Q: Which residue stands out at this site on the target, a CadC family transcriptional regulator from Enterobacterales?

A: An arginine on one of its strands, with a glutamate on one side and nonpolar side chains nearby. A 69-residue minibinder lays two helices over this area. All the structures and binding changes here are a computer model's predictions, not experimental observations.

Q: The target sequence, possibly a single domain, is: MTQNPRKLDHHLYGYCIGDNLEFRISPALLVNTLTGISIRLRPTMARLLSYILNHSDERMIEDEKIMRDVFENYGLKCNKQRLWQAINSLKKTLAKCGFSRFIIYRVNNNGFLISNVRIGMLLCYALNSSHLEMFETAKPEKHDQQI

The starting binder is: QITEEELRKLFIASNKFERDRFKRNIKRVRKSKKSGKEKKKRKKRIRKVFILLIKINTRQFKILLKKLQ

Computed backbone of the complex, before any changes:
Amino acid sequence: MTQNPRKLDHHLYGYCIGDNLEFRISPALLVNTLTGISIRLRPTMARLLSYILNHSDERMIEDEKIMRDVFENYGLKCNKQRLWQAINSLKKTLAKCGFSRFIIYRVNNNGFLISNVRIGMLLCYALNSSHLEMFETAKPEKHDQQI
Amino acid sequence: QITEEELRKLFIASNKFERDRFKRNIKRVRKSKKSGKEKKKRKKRIRKVFILLIKINTRQFKILLKKLQ
């Protein structure tokens, strides 16, 4: 895989989701830094969350790419029904960690959009700062469906 | 291609980010309308998460430092 320029240079170690959630990639841990709730994620859910967050600036995250990169490349069968179940489980996990805002939208029956949230990448740079890079998510279009 | 000095600076910066957020969150709880008992409980949980994140940072630093040596 060639490097994605958005992931930038050095050491992506996690994400910020809105103001209070932090997701650490290794170990796979989702924490609410304001309430103190923390949840360890199973590998598939951690991959799904990482994938979605890493593509959160895209207008559409395609079903087929999620099924391939999160499931099939790791030996798991996946279809659209399984993908929907995984997305719903992810939403429930976020809510259990204190984040209940609707941020996942269905796009053209072919993909998902992450919106209504600020997503940050937690990066370690050689310039001696832990850098929080915030990305504006796209606005949903009228025909996109909140899910 | 990272030097040991750069790695230490990144470790310090990551811990500072988490400490700054920890301080802000403790202040927010102190100023909230919650009862004294609920505030104490919330601060304890916030501190536990902060300590956990610092431990994760320290482990990652030690692993990366060994790879440089």

How do they meet?

A: That arginine is target Arg24. It forms a salt bridge with binder Glu18 and a hydrogen bond with binder Asn57, while neighbouring target Glu22 pairs with binder Arg21. The binder's first helix also reaches target Cys124, Tyr125 and Ser130, and its second lays nonpolar side chains over target Pro27, Leu29 and Val31.

Q: What is the expected effect of the binder mutation Leu10Phe?

A: It is expected to enhance binding. In the first helix, Leu10 rests against target Cys124 and Tyr125. Phenylalanine keeps Cys124 and trades Tyr125 for Ser130, and its broad ring may cover this patch better. This design becomes the current lead.

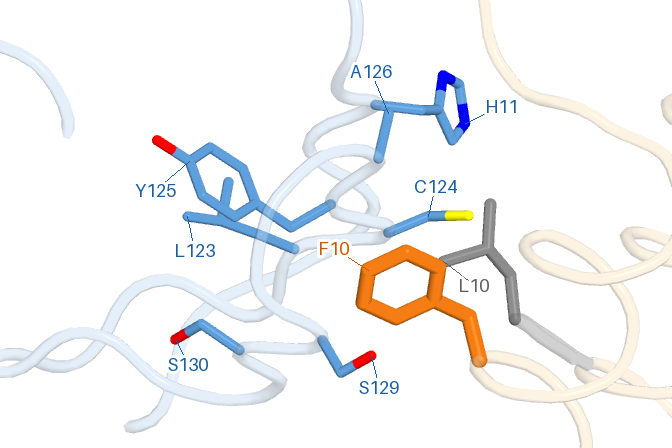
Leu10Phe near target Cys124, Tyr125 and Ser130, with the old side chain gray, the new one orange and target residues blue. Each close-up shows one of several predicted models, with close polar atoms joined by dashes; the discussion ignores those that don't recur across predictions.

Q: Does the Gln1Ser design show enhanced affinity over the current lead?

A: No, predicted affinity is greatly diminished. Neither residue holds on to the target from the binder's tip, yet the pose shifts: binder Asn25 loses its hydrogen bond to the target's Thr33 backbone, and binder Val49 leaves target Val31. No local contact explains the movement.

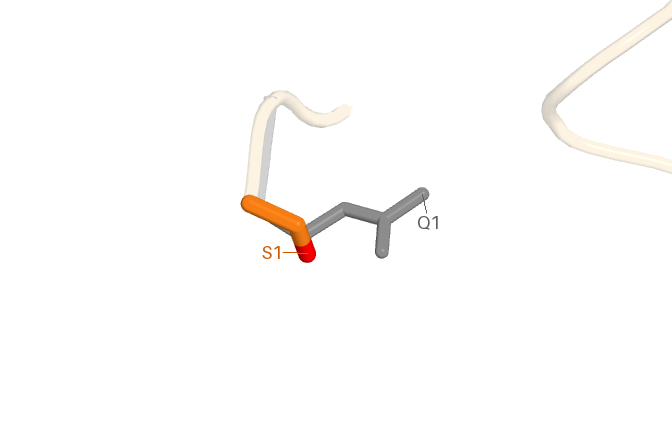
Gln1Ser, with the old binder laid onto the new pose and no target residue close enough to draw.

Q: Does Asn57His strengthen or weaken the complex?

A: It is predicted to weaken it severely. Asn57, in the second helix, hydrogen-bonds to target Arg24, and with histidine the binder cannot be placed reliably. The bulkier ring probably cannot reproduce the geometry of the small amide.

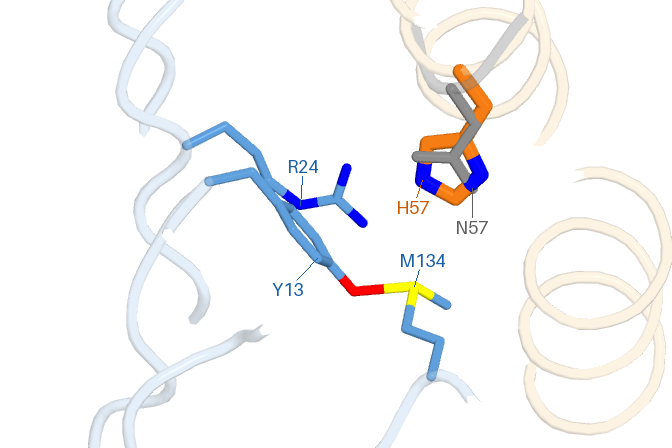
Asn57His near target Tyr13, Arg24 and Met134.

Q: What should Glu18Asn do to binding?

A: It is expected to have essentially no effect, so the current lead stays. Glu18, in the first helix, bridges to target Arg24 but also sits near the negative target Glu22. The shorter, neutral asparagine only grazes them. Losing an attraction and a repulsion together may roughly cancel out.

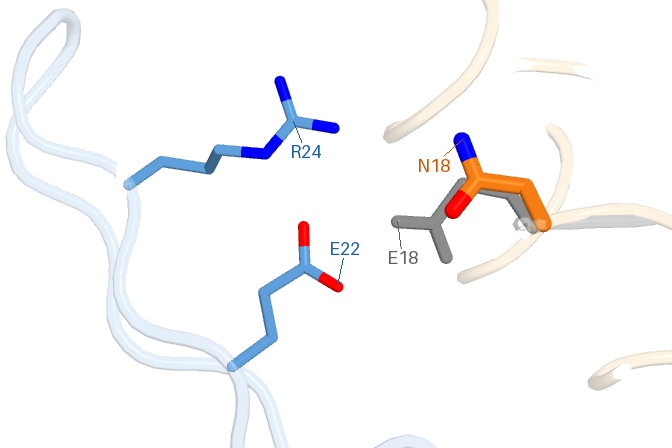
Glu18Asn beside target Glu22 and Arg24.

Q: Is affinity enhanced with Leu53Lys?

A: No, it is computed to fall sharply. Leu53, in the second helix, nestles against target Glu22, Arg24 and Val31, whereas lysine leaves no dependable binding arrangement. Enclosing a positive charge beside an arginine and a valine is probably costly, even with a glutamate nearby.

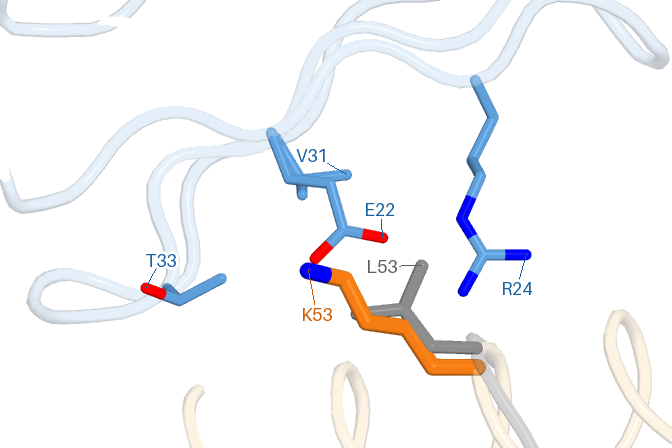
Leu53Lys laid onto the earlier pose, near target Glu22, Arg24, Val31 and Thr33.

Q: Does Phe10Tyr make the complex stronger or weaker?

A: Weaker, according to the prediction. Tyrosine keeps target Cys124 but exchanges Ser130 for His11 and Leu132. The binder shifts, and its Asn25 and Val49 slip off target Leu34 and Val31, respectively. The added hydroxyl may stop the ring from settling where phenylalanine does.

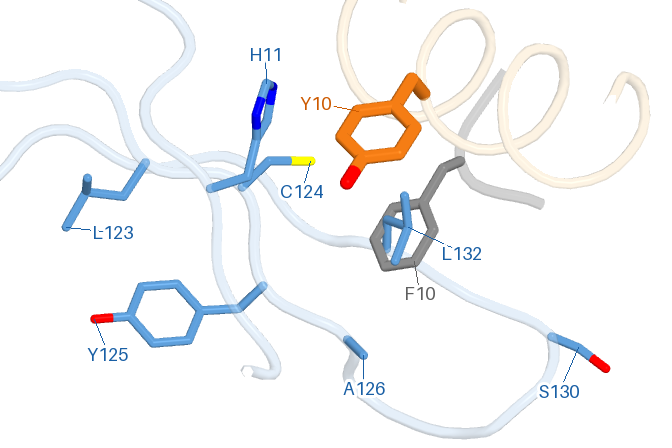
Phe10Tyr near target His11, Cys124, Ser130 and Leu132.

Q: What is the expected effect of Arg28Leu?

A: It is expected to diminish binding greatly. Arg28, in the first helix, just brushes target Asn20 and Leu34, while leucine makes no lasting contact. The pose moves, and binder Asn25 loses its hold on target Thr33 and Leu34. Arginine's length and polarity may help seat this edge, though its faint contacts hardly account for so large a loss.

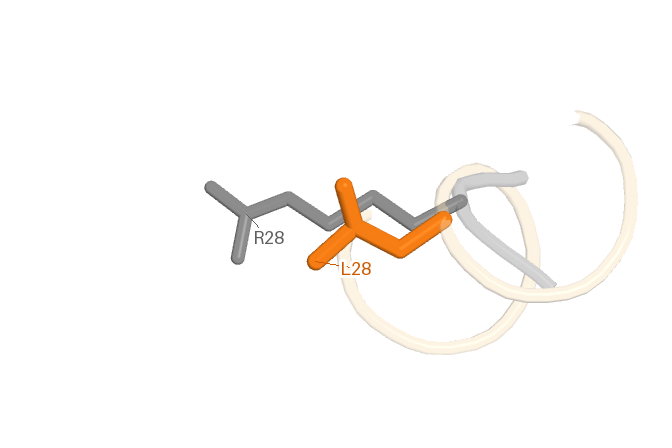
Arg28Leu, with the old binder laid onto the new pose and no target residue within drawing range.

Q: Does Glu6Asp improve affinity over the current lead?

A: No, predicted affinity is much lower. Glu6, early in the first helix, leans on target Ala126. Aspartate only skims target Leu132, and the binder shifts. With the charge unchanged, the likelier causes are its shorter reach and weaker tendency to form a helix.

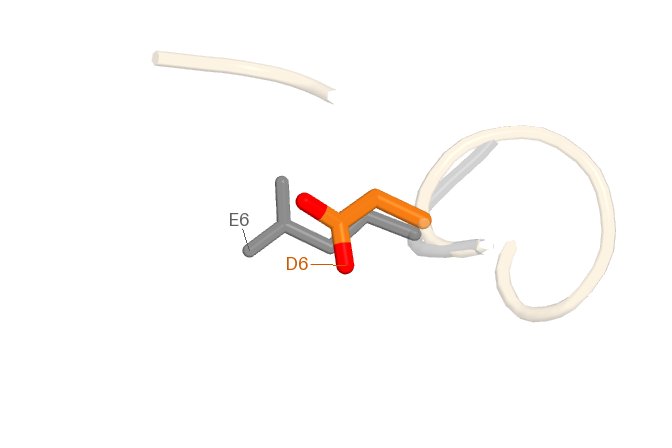
Glu6Asp, with the old binder laid onto the new pose and no target residue near enough to show.

Q: Does Leu64Phe strengthen or weaken the complex?

A: It weakens the modelled complex drastically. Leu64, late in the second helix, has no consistent target contact in the current lead, yet phenylalanine leaves the binder's placement uncertain. The contacts offer no explanation.

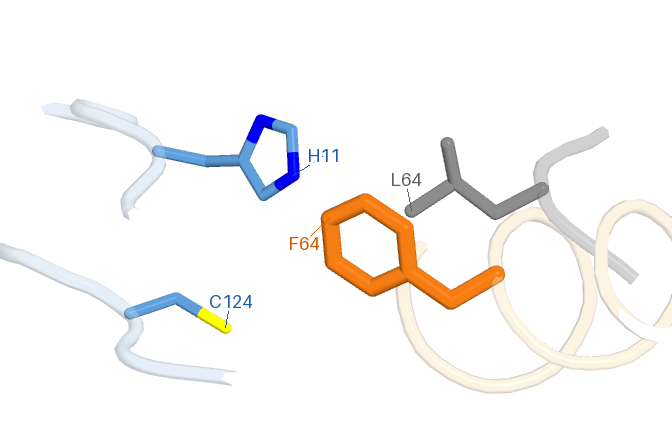
Leu64Phe near target His11 and Cys124.

Q: How is Leu53Phe expected to affect binding?

A: Hardly at all, and it is not carried forward. The ring retains leucine's contacts with target Glu22, Arg24 and Val31 and adds Thr33. But the pose shifts, bringing binder Arg21 near the like-charged target Arg24 and breaking binder Asn25's hydrogen bond to target Thr33. The extra packing seems to be paid for elsewhere.

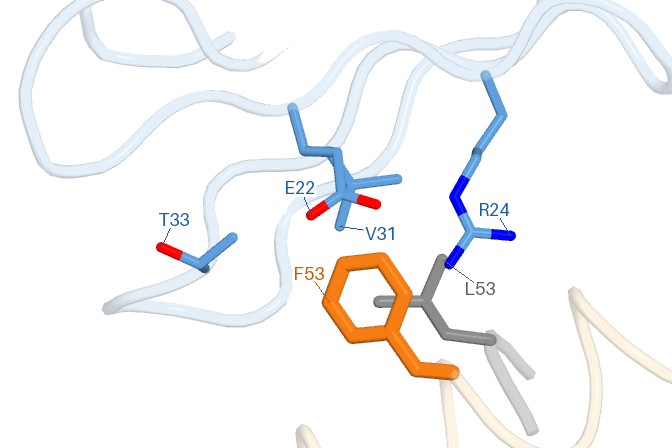
Leu53Phe among target Glu22, Arg24, Val31 and Thr33.

Q: Does the Glu18Ile design show enhanced affinity?

A: No, predicted affinity is diminished. The salt bridge gives way to a glancing contact with target Arg24, and the binder adopts a different pose. Asparagine gives up that bridge without penalty, so the trouble is more likely a branched, nonpolar side chain facing charged residues.

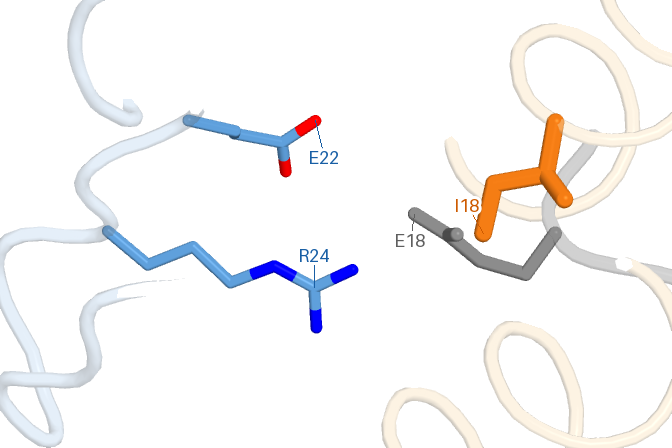
Glu18Ile beside target Glu22 and Arg24.

Q: Is the complex strengthened or weakened by Ile56Arg?

A: It is predicted to be heavily weakened. Ile56, in the second helix, sits against target Pro27, a natural nonpolar partner. With arginine, no trustworthy pose emerges. A long, positive side chain probably suits neither the proline nor the nearby target Arg24 and Arg40.

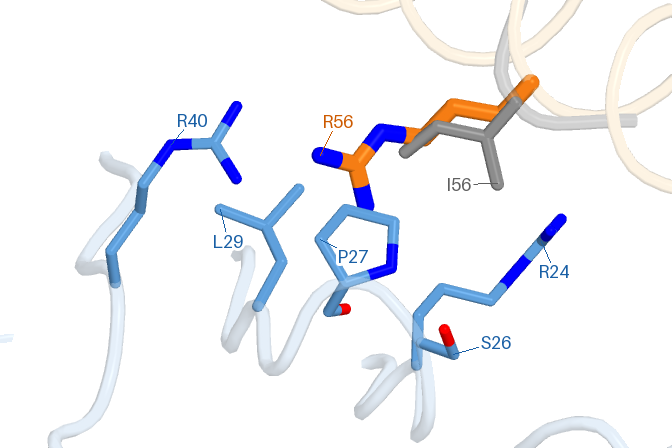
Ile56Arg laid onto the earlier pose, near target Arg24, Pro27, Leu29 and Arg40.

Q: What effect should Ile46Leu have?

A: It is expected to enhance binding, and this design becomes the current lead. The side chain moves from target Leu34 to Thr35, in the same loop. Further along the second helix, binder Arg45 gains target Ile37, Ile56 gains target Leu29, and Arg59 gains target Pro27, though the first helix loses some packing. Leucine's different branching may let the second helix lie closer.

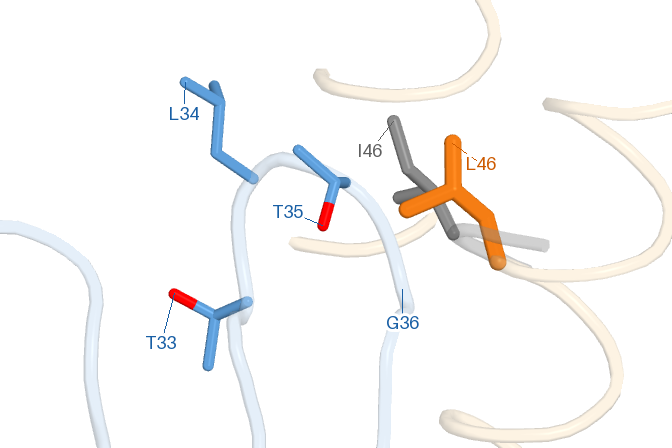
Ile46Leu beside target Thr33, Leu34, Thr35 and Gly36.

Q: Does Arg42Gln give enhanced affinity over the current lead?

A: Yes, predicted affinity is enhanced, making this design the current lead. Both residues, in the second helix, only brush target Thr35, so contacts do not explain the gain. Removing a charge from a stretch crowded with lysines and arginines may steady the binder's helix.

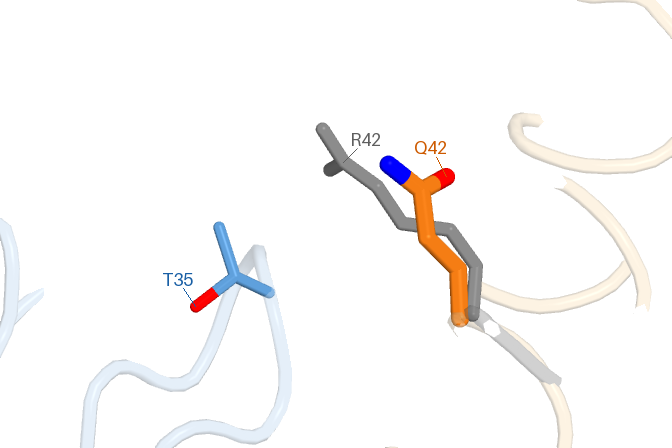
Arg42Gln beside target Thr35.

Q: Does the reversal Phe10Leu strengthen or weaken this complex?

A: It is predicted to weaken it greatly. In the current lead, Phe10 spans target Tyr13, Cys124, Ser129 and Ser130, while leucine keeps only Cys124. Binder Arg59 also loses target Pro27. This supports the idea that the patch needs the breadth of a ring.

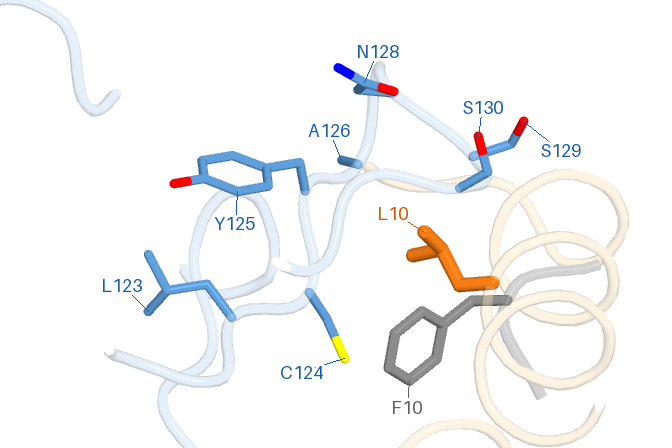
Phe10Leu near target Cys124, Ser129 and Ser130.

Q: What is expected from Gln1Ser on the current lead?

A: Essentially no effect on binding, so it is left out. Glutamine and serine alike merely graze target Asp9. The same mutation costs the earlier lead dearly, which suggests that loss reflects an easily disturbed pose more than a need for glutamine.

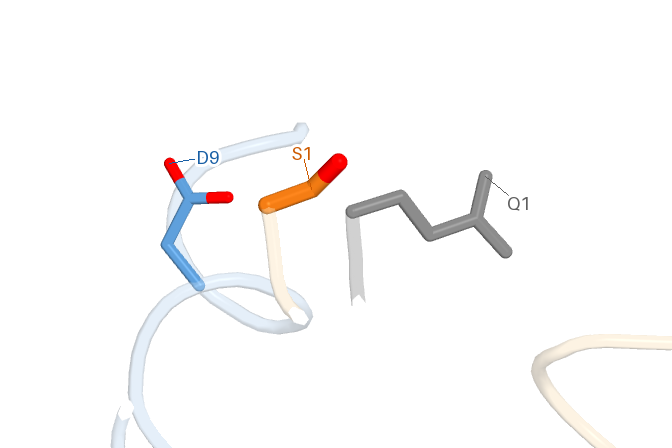
Gln1Ser beside target Asp9.

Q: Does Leu53Trp enhance affinity?

A: No, computed affinity drops steeply. Leu53 now lies against target Arg24, and tryptophan leaves the binder without a convincing position. Since phenylalanine is tolerated in an earlier lead, the double ring probably exceeds the room available.

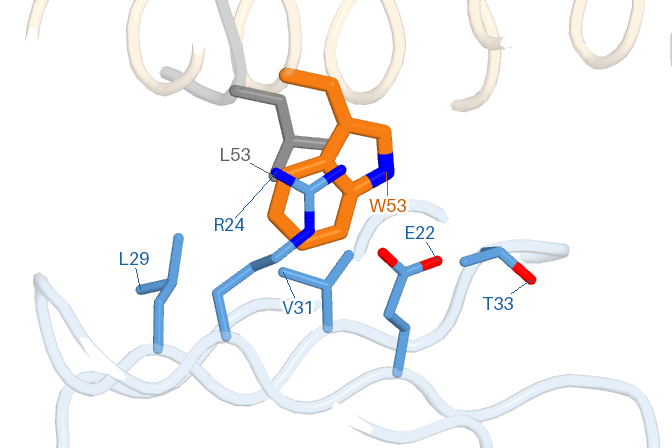
Leu53Trp among target Glu22, Arg24, Leu29, Val31 and Thr33.

Q: Does Phe10Met tighten or loosen the complex?

A: It loosens the modelled complex substantially. Methionine keeps target Cys124 but turns to His11 and Tyr125, abandoning Tyr13, Ser129 and Ser130. Binder Arg28 also loses a hydrogen bond to the target's Leu34 backbone. A flexible nonpolar chain apparently cannot stand in for the flat ring.

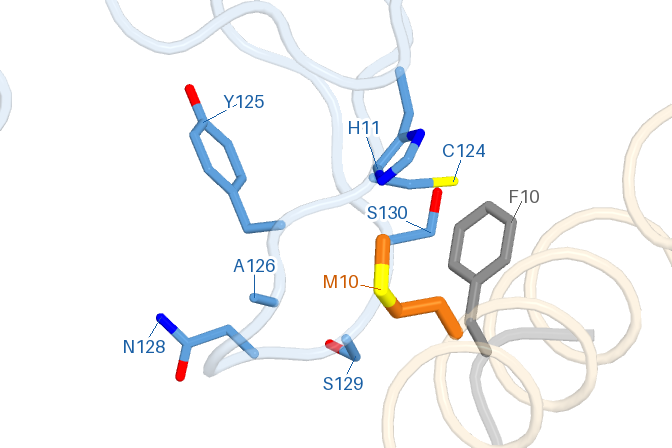
Phe10Met near target His11, Cys124, Tyr125, Ser129 and Ser130.

Q: What is the expected effect of Glu6Ile?

A: Binding is expected to stay about the same, and the current lead remains. Isoleucine rests on target Ala126 as glutamate does. Binder Ile2 gains packing and a backbone hydrogen bond with target Leu8, but binder Lys9 loses target Asn128 and Phe10 loses target Ser129. Alongside the aspartate result, this suggests that covering Ala126 matters more than charge.

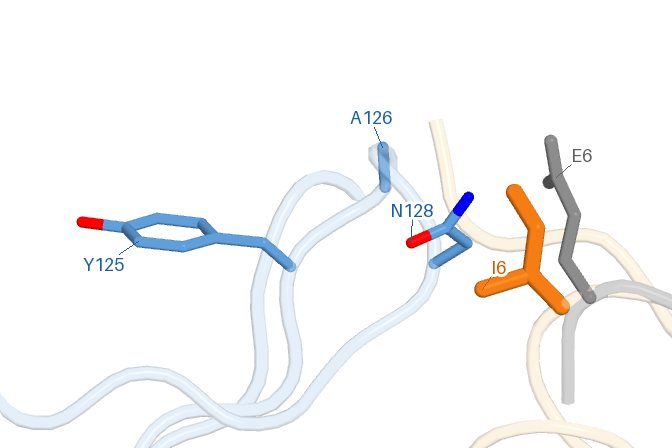
Glu6Ile near target Tyr125, Ala126 and Asn128.

Q: Which design comes out best overall?

A: The one combining Leu10Phe, Ile46Leu and Arg42Gln. It has a confidently modelled interface and is predicted to bind far better than the starting binder. Its sequence is: QITEEELRKFFIASNKFERDRFKRNIKRVRKSKKSGKEKKKQKKRLRKVFILLIKINTRQFKILLKKLQ

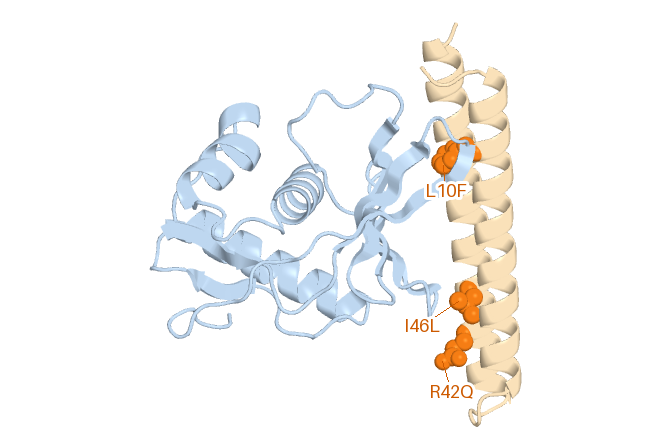
The final complex, with the target pale blue, the binder pale orange and side chains that differ from the start as orange spheres.

Q: What does this target want from a binder?

A: On the first helix, the predictions favor phenylalanine at position 10, spread over target Tyr13, Cys124, Ser129 and Ser130. Leucine, methionine and tyrosine all do worse there. They also favor a side chain that can cover target Ala126 at position 6, a polar one at 18 facing target Glu22 and Arg24, and arginine at 28 beside the Leu34 backbone. Binder Arg21 and Asn25 bond to target Glu22 and Thr33 in the best design, but no mutation tests them.

On the second helix, they favor nonpolar side chains of moderate size: Leu46 against target Thr35, Leu53 against target Arg24, and Ile56 against target Pro27 and Leu29. Asn57 supplies a compact hydrogen-bond partner for target Arg24, and neutral glutamine does better than arginine at the peripheral position 42.

They argue against positive charge at binder positions 53 and 56, and against the added bulk of tryptophan at 53, histidine at 57 or phenylalanine at 64. Aspartate at 6, isoleucine at 18 and leucine at 28 are also disfavored. Even a residue with little target contact can change the modelled pose, so each mutation needs judging across the whole interface.